# Designing a minibinder against a glutamine amidotransferase domain

The binder covered a surface of loops and helices, rich in aromatic side chains and dotted with charged ones, on a glutamine amidotransferase domain-containing protein from Hyphomicrobiales. All structures and outcomes here came from computer prediction, and real binding may differ.

Target sequence: MYIQENSGPNPVIAAIDAGFYFHHQSLREEPTAHFFDHIVYIRDVPLTDLTQFDTVIIPCRTNAFQLAPLSQQFVAYMKAGGRLVVMGETFPDRWLPDVNFTGMDTNFWWWLEAGADLGVQIVDKAHPMAAHVSKEAATWHLHGTLDPLNDNQKSLIATKDGGCLMFEDVTSYAPGRLVVTTLDPFFHHGSHFMPTTTVFLEAFLTWLSSDIPQQHG

Starting binder sequence: MSKLEKLKKIIKKLKDVAFDPNYSDEEIEEVLKEAKSFLKEADKYGIPKMLQISLEQEIEYTEFVREERKR

Modelled complex:
């Protein structure tokens, strides 16, 4: 069992809503709506002081062309102490510094093959997220990896060949931090598709709710 | 080409037009038309129901992006 040392109040979590039906479902309906203290429509982000939030989540499939004009605001948010969480299929290599992305062909039929195993691994067993998320819950379609990583980007979830599916960076934007993943549980949960993604999403959000220094004032 | 490989190619085309702002509305509409035509026949092709739902979701995503480009 991993013991959390954070004794402060729960972090204030905001999620960006780009108007997709699966954003509505994942952000505004239970069982997941209770994780989000604020929901910010993406076109209001330029007029929003993000530093009031301890965590800002960019949900799955938020379009990169909408995110790119906001890049400097997100970077400033992290440098001011915020935790930015970037979910899958947002192509952060196009709008965040020093993030890479390598696409993969998706095997849509992998679960139909006897003995199939995508080999997804929780690679940092000591990290607090590992107390919440299992490799079984993290295993569904793969869309790409975030390789190569730099020295500050620490892999949390990887493929069997070591390709990074999620990293955390607590250094580049200190006192803030960056979490980036290619996994897209907001899309799949919100679309009522592949039930293991709901298990992952709830576990992941539980981790986020329990593991951040308080930055709001 | 098998129907399953055709499905994979159609989903790739949908993602390509959704994530590249240089595609015209006409090019996006052409891909959407192909995808919707395939979806209409997917039961006949023996496509598993879960993959039919996946295609439907990709179509909806691409339609949403096309409308967002107009704003």
């Amino acid at each position: 069992m991993y013991i959390q040392e954070n004794s402060g109040p729960n972090p204030v979590i905001a999620a960006i809503d780009a108007g997709f039906y699966f954003h509505h479902q994942s952000l505004r309906e239970e069982p997941t709506a209770h994780f989000f203290d604020h929901i910010v429509y993406i076109r209001d982000v330029p007029l929003t002081d993000l530093t009031q939030f301890d965590t800002v989540i960019i949900p799955c499939r938020t379009n990169a062309f909408q995110l790119a004009p906001l890049s400097q605001q997100f970077v400033a948010y992290m440098k001011a102490g915020g935790r930015l969480v970037v979910m899958g299929e947002t192509f952060p290599d196009r709008w965040l510094p020093d993030v890479n992305f390598t696409g993969m062909d998706t095997n849509f039929w992998w679960w139909l093959e006897a003995g199939a195993d995508l080999g997804v691994q929780i690679v940092d067993k000591a990290h607090p997220m590992a107390a919440h998320v299992s490799k079984e819950a993290a295993t569904w379609h793969l869309h790409g990896t975030l390789d190569p990583l730099n020295d500050n980007q620490k892999s949390l979830i990887a493929t069997k060949d070591g390709g990074c599916l999620m990293f955390e960076d607590v250094t580049s934007y200190a006192p803030g931090r960056l979490v980036v993943t290619t996994l897209d549980p907001f899309f799949h949960h919100g679309s009522h598709f592949m039930p293991t993604t709901t298990v992952f999403l709830e576990a992941f959000l539980t981790w986020l709710s329990s593991d951040i220094p308080q930055q709001h004032g | 080409m098998s129907k399953l490989e055709k499905l994979k190619k159609i989903i790739k085309k949908l993602k390509d037009v959704a994530f590249d702002p240089n595609y015209s509305d006409e090019e996006i509409e052409e891909v959407l038309k192909e995808a919707k035509s395939f979806l209409k026949e997917a039961d006949k092709y023996g496509i598993p129901k879960m993959l039919q739902i996946s295609l439907e979701q990709e179509i909806e995503y691409t339609e949403f992006v096309r409308e967002e480009r107009k704003r």

The binder had 71 residues in three helices. Its first helix lay against the target's Phe108, Trp109, Glu89 and Phe91, while its third ran past the target's Phe193, Arg61 and Phe20 toward Arg43. Each mutant was made from, and compared with, the best design so far, called the parent sequence.

## 1. K15L and M50Y

Together, K15L and M50Y were predicted to weaken binding. In the first helix, the binder's Lys15 had formed a salt bridge with the target's Glu89 and a hydrogen bond with His143, and leucine can make neither. The binder's Met50, in the third helix, had rested on the target's Phe193. The mutant could not be placed reliably, so its contacts were unknown, and either substitution could have been responsible. It was discarded.

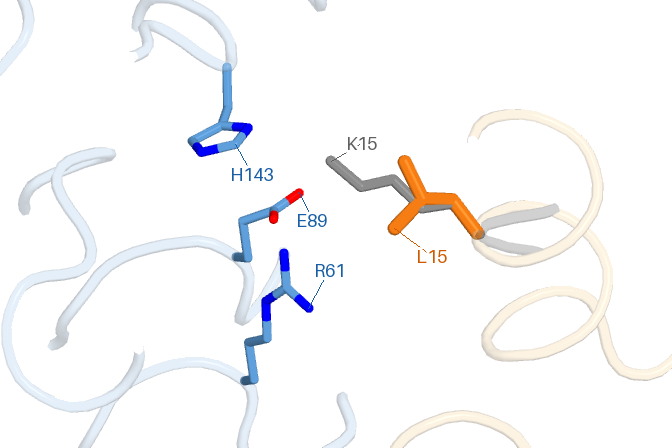
K15L is overlaid on the parent's pose near target Arg61, Glu89 and His143, with the old side chain gray, the new one orange and target residues blue. Here and below, any dashes link polar atoms that lie close in one sampled model; the description keeps to bonds found in a majority of the models.

## 2. K15R and F64H

A large gain in binding was predicted for K15R with F64H. The binder's Arg15 kept lysine's bonds to the target's Glu89 and His143, and still lay near the like-charged Arg61. In the third helix, the binder's His64 covered the target's Gly19 and Phe20, as phenylalanine had.

Elsewhere, the binder's Tyr61 gained a hydrogen bond to the target's Asn63, while its Leu4 and Ser54 lost their packing. Arginine's broad charged group may have suited its partners better, but the contacts did not explain so large a gain. Both substitutions entered the parent sequence.

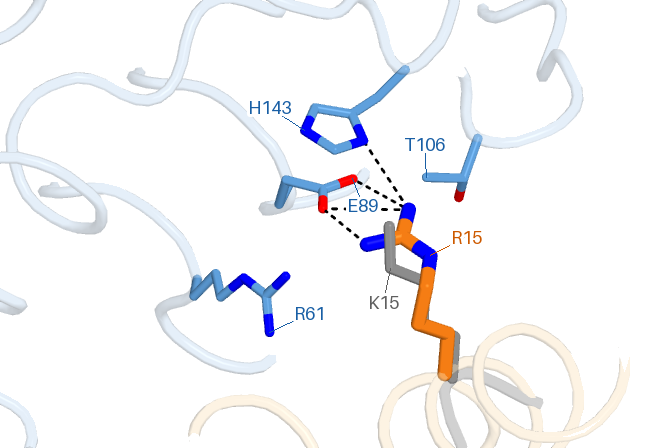
K15R is shown with target Arg61, Glu89, Thr106 and His143.

## 3. Q57Y and E58K

The pair Q57Y and E58K was predicted to weaken binding greatly. In the third helix, the binder's Gln57 had hydrogen-bonded to the backbone of the target's Ser191, and its Glu58 had formed a salt bridge with the target's Arg61. No dependable binding arrangement emerged. Lysine would put a positive charge beside that arginine, and tyrosine may have been too bulky. Neither was kept.

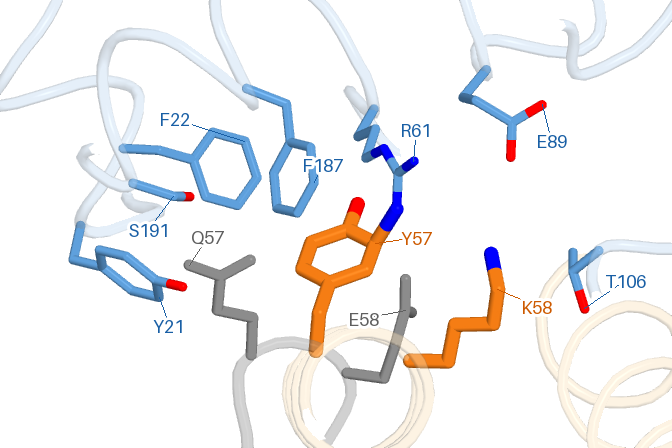
Q57Y and E58K appear with target Tyr21, Arg61, Phe187 and Ser191.

## 4. F19V and P21A

Predicted binding weakened with F19V and P21A. The binder's Phe19, in the first helix, had lain against the target's Glu89 and Phe91. Valine kept Phe91 and a backbone hydrogen bond to the target's Arg94, but no longer reached Glu89. In the following binder loop, Ala21 only grazed the target's Phe65, which proline had packed against. Both smaller residues covered less surface, a likely cause, and the parent sequence stayed unchanged.

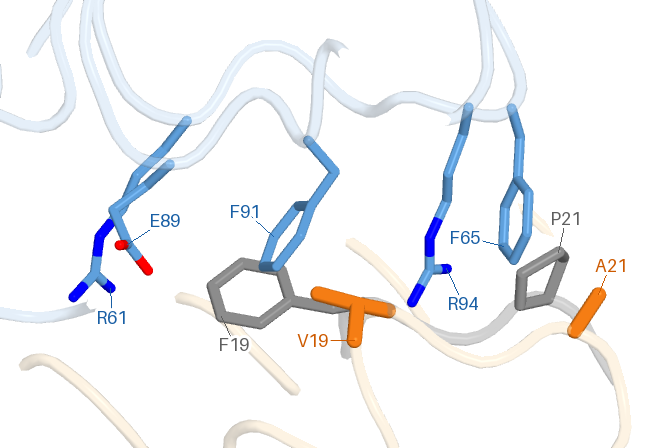
F19V and P21A are drawn among target Phe65, Glu89, Phe91 and Arg94.

## 5. R15I

On its own, R15I was predicted to weaken binding sharply and was rejected. The binder's Arg15 had bonded to the target's Glu89 and His143, whereas the isoleucine mutant found no trustworthy placement. Removing a positive charge near the target's Arg61 evidently did not compensate. As with leucine earlier, a short aliphatic side chain seemed a poor match for this polar site.

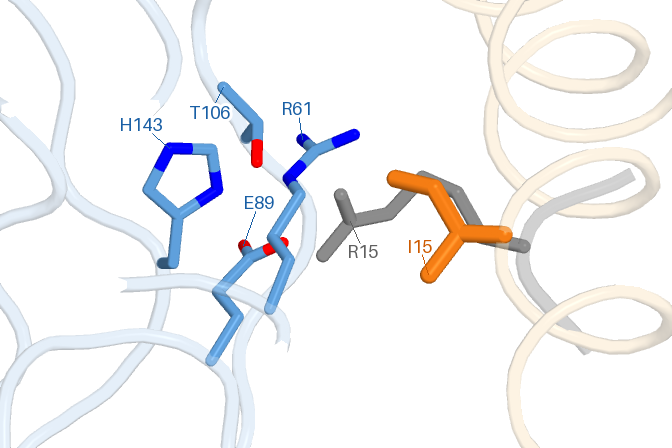
R15I is shown beside target Arg61, Glu89 and His143.

## 6. Y61M and V65S

Combining Y61M with V65S was predicted to weaken binding severely. Tyr61, in the binder's third helix, had packed against the target's Phe20, Phe22 and Arg61, and hydrogen-bonded to Asn63 and the Arg61 backbone. A turn further along, the binder's Val65 had also touched the target's Phe20. The mutant's position was uncertain, but methionine lacks the ring and hydroxyl, and serine offers little hydrophobic surface. The pair was dropped.

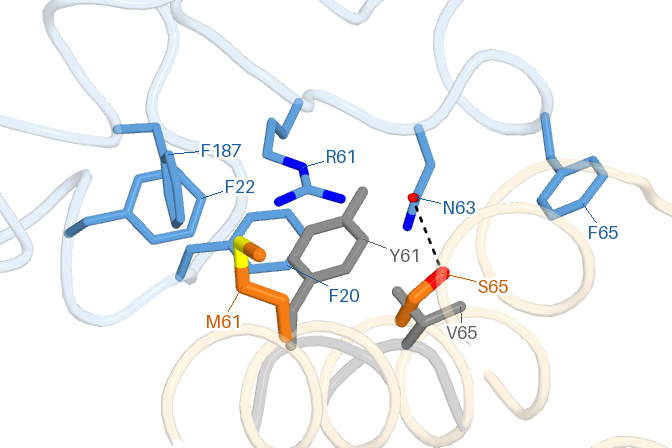
Y61M and V65S appear with target Phe20, Phe22, Arg61 and Asn63.

## 7. Q57V and Y61M

Much weaker binding was also predicted for Q57V with Y61M. Valine could not reproduce the hydrogen bond from the binder's Gln57 to the target's Ser191 backbone, and the binder again lost its Tyr61 ring. This mutant had no reliable placement either and was set aside. The shared Y61M pointed to the tyrosine as important, although that substitution was never tested alone.

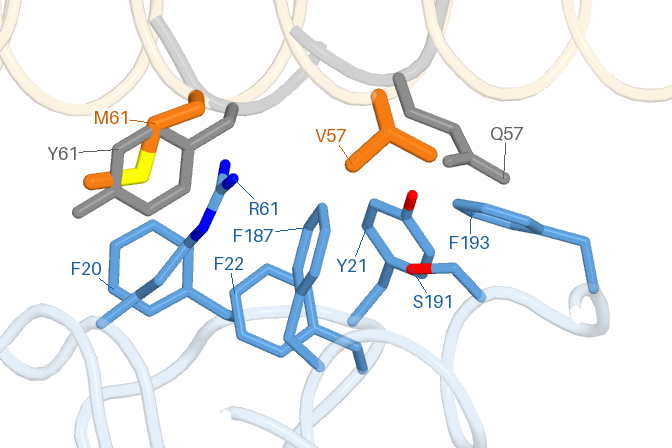
Q57V and Y61M are drawn with target Phe20, Phe22, Arg61, Phe187 and Ser191.

## 8. Q57P

The single substitution Q57P was predicted to strengthen binding. The binder's Pro57 gave up glutamine's hydrogen bond and instead nestled against the target's Phe187 and Ser191. Proline usually strains a helix, but here its compact nonpolar ring may have fitted the aromatic surface.

Other contacts shifted too. The binder's Leu4, Phe19 and Ser54 now touched the target's Trp109, Arg61 and Phe193, respectively, while its Met50 left Phe193. Pro57 joined the parent sequence.

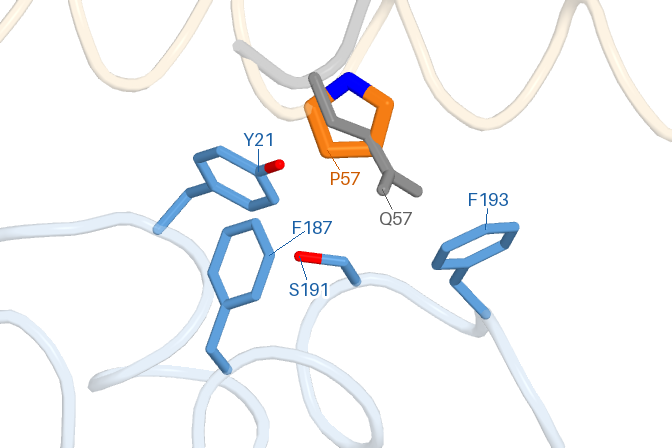
Q57P is shown with target Tyr21, Phe187, Ser191 and Phe193.

## 9. F19L

F19L was predicted to weaken binding considerably. The binder's Phe19 had spanned the target's Arg61, Glu89 and Phe91, but leucine reached only Phe91. The backbone hydrogen bond to the target's Arg94 disappeared, as did the bond from the binder's Arg15 to the target's His143. Hydrophobicity alone was apparently insufficient where a broad, flat ring had fitted. Phenylalanine was retained.

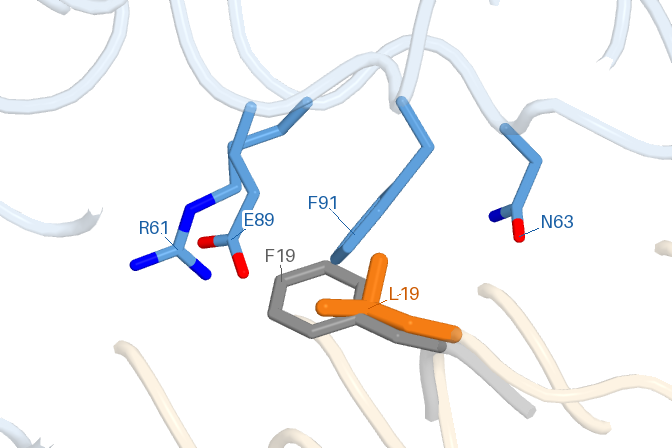
F19L appears among target Arg61, Asn63, Glu89 and Phe91.

## 10. L7M and F19E

With L7M and F19E, predicted binding weakened greatly. In the first helix, the binder's Met7 lay on the target's Trp109, as leucine had. The binder's Glu19 kept the contacts with the target's Phe91 and Arg94 and added a hydrogen bond to Asn63, but lost the packing on Arg61 and Glu89. Replacing the ring with a negative charge near Glu89 was the likelier cause, given the F19L result. Neither substitution was carried forward.

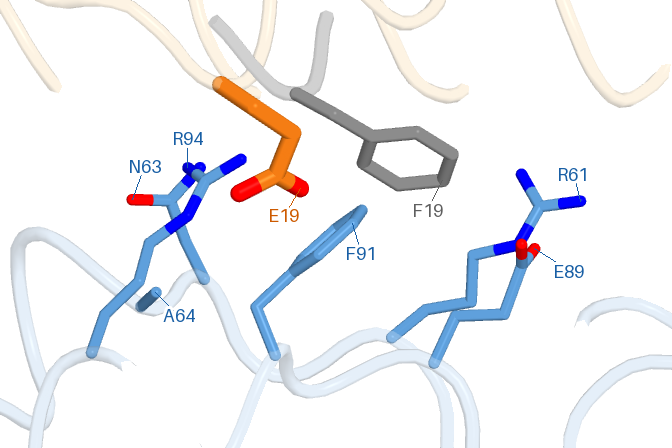
F19E is drawn with target Arg61, Asn63, Glu89, Phe91 and Arg94.

## 11. L7W and P57F

The substitutions L7W and P57F were predicted to weaken binding substantially. The binder's Trp7 reached the target's Phe108 as well as Trp109. The binder's Phe57 touched the target's Tyr21, Ser191 and Phe193 but lost Phe187. Meanwhile, the binder's Leu4 left the target's Trp109, and its Phe19 left Arg61 and Glu89. The larger rings may have pushed the binder out of its seat, and both were discarded.

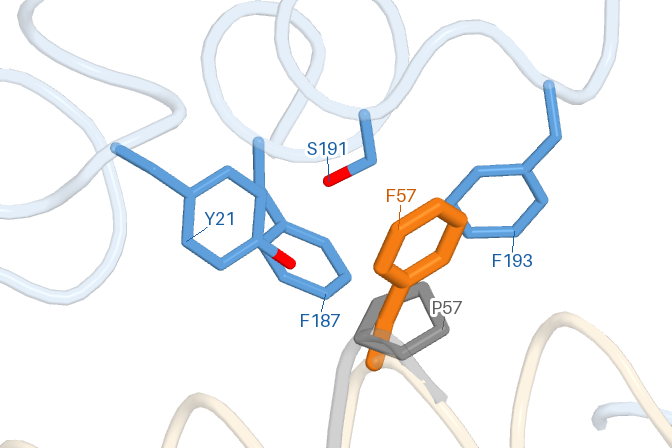
P57F is shown with target Tyr21, Phe187, Ser191 and Phe193.

## 12. L39Y and L51K

Introducing L39Y and L51K was predicted to strengthen binding. Position 39, in the binder's second helix, made no lasting target contact with either side chain. In the third helix, the binder's Lys51 kept leucine's packing on the target's Trp109 and extended to Leu112. Lysine's long hydrocarbon stem can cover such a surface while its charged tip stays in water. An indirect effect of Tyr39 remained possible, and both passed into the parent sequence.

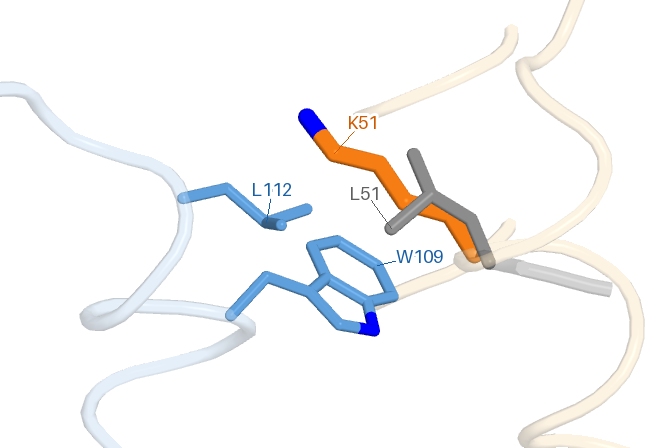
L51K appears beside target Trp109 and Leu112.

## 13. H64D

H64D left predicted binding essentially unchanged. The binder's Asp64 still touched the target's Phe20, and traded the Gly19 contact for a hydrogen bond to the Tyr21 backbone. Nearby, the binder's Pro57 and Glu68 gained backbone hydrogen bonds, while its Glu60 lost a hydrogen bond to the target's Tyr21. These exchanges seemed to cancel, suggesting that position 64 did not require a ring. Histidine stayed.

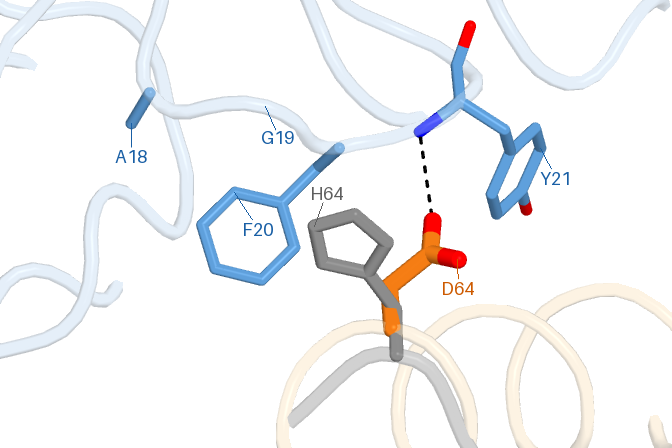
H64D is drawn with target Ala18, Gly19, Phe20 and Tyr21.

## 14. K8M and E68Q

Weaker binding was predicted for K8M with E68Q. In the first helix, the binder's Lys8 had lain across the target's Phe108 and Trp109, but methionine touched only Trp109. Late in the third helix, the binder's Gln68 lost glutamate's salt bridge to the target's Arg43, instead touching Phe20 and hydrogen-bonding to the Ala18 backbone. The lost charge pair or the reduced packing could each explain the decline, and the mutant was dropped.

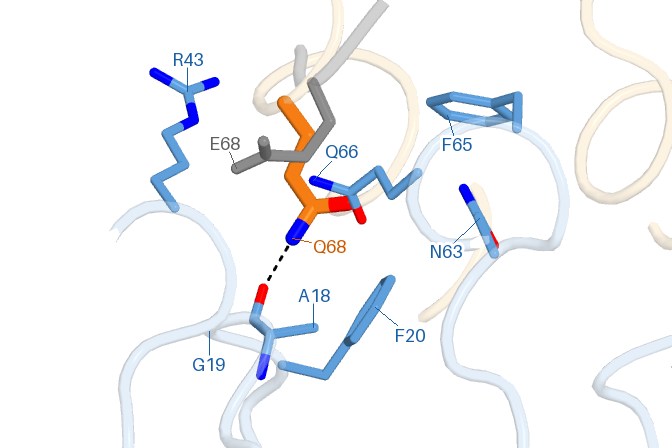
E68Q is shown with target Ala18, Phe20 and Arg43.

## 15. R15F and E60K

Predicted binding held about level with R15F and E60K. The binder's Phe15 gave up arginine's polar bonds but packed against the target's Arg61, Glu89 and Phe91. In the third helix, the binder's Lys60 still rested on the target's Tyr21, without glutamate's hydrogen bond. A flat ring may have recovered through packing what isoleucine could not, although E60K might have masked a cost. The parent sequence stood.

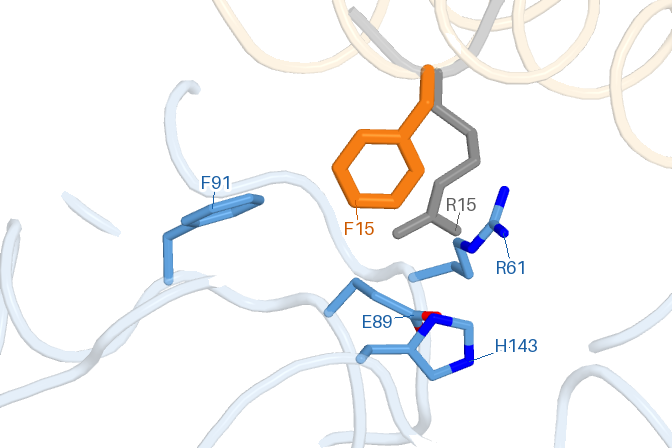
R15F appears among target Arg61, Glu89, Phe91 and His143.

## 16. E58S

By itself, E58S was predicted to weaken binding drastically and was rejected. The binder's Glu58 had formed a salt bridge with the target's Arg61, whereas the short, neutral serine made no persistent contact. The binder's Phe19 also lost touch with that arginine. Glutamate may therefore have both balanced its charge and held it in position, consistent with the earlier mutant containing E58K.

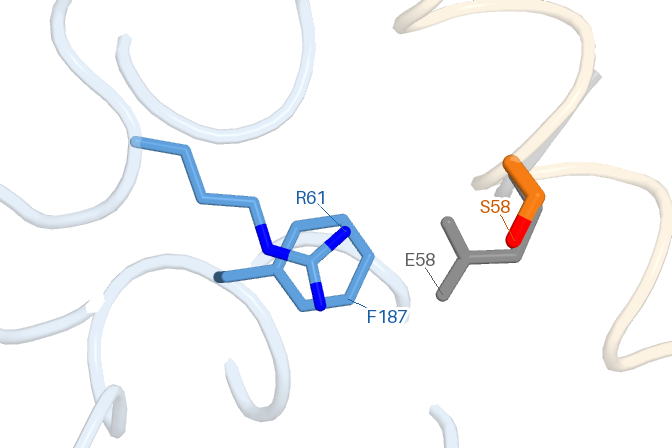
E58S is drawn with target Arg61 and Phe187.

## The best design and what the target wants

The best design came from mutant 12 and carried K15R, L39Y, L51K, Q57P and F64H. Its modelled interface was well defined, and it was predicted to bind far more strongly than the starting binder.

Final binder sequence: MSKLEKLKKIIKKLRDVAFDPNYSDEEIEEVLKEAKSFYKEADKYGIPKMKQISLEPEIEYTEHVREERKR

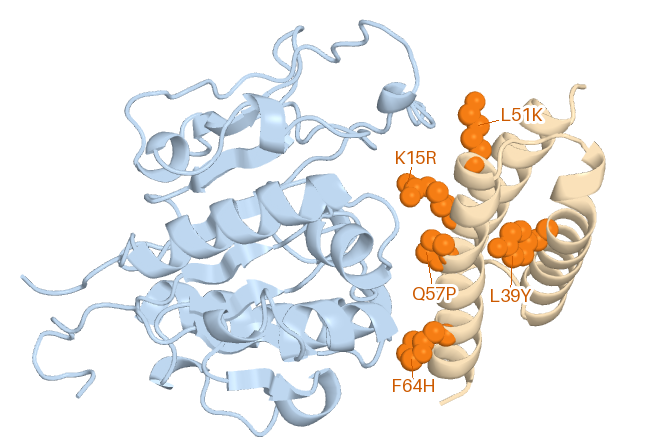
The final complex shows the target in pale blue and the binder in pale orange, with side chains that differ from the start as orange spheres.

The predictions favored a binder built around the target's Arg61, with binder Glu58 supplying the opposite charge and binder Phe19 packing alongside. The binder's Tyr61 appeared to support this core, though that evidence came only from paired substitutions. Binder position 15 suited arginine, bonded to the target's Glu89 and His143, or possibly an aromatic ring.

Around this core, the predictions favored compact proline at binder position 57, against the target's Phe187. They also favored retaining the binder's Lys8 and Lys51 along the target's Trp109, and its Glu68 opposite the target's Arg43, though none was isolated. Binder position 64 accepted histidine or aspartate. The changes to avoid were losing the charge at binder position 58, losing the ring at 19 and placing short aliphatic residues at 15, and probably also losing the tyrosine at 61 or adding bulky rings at 57.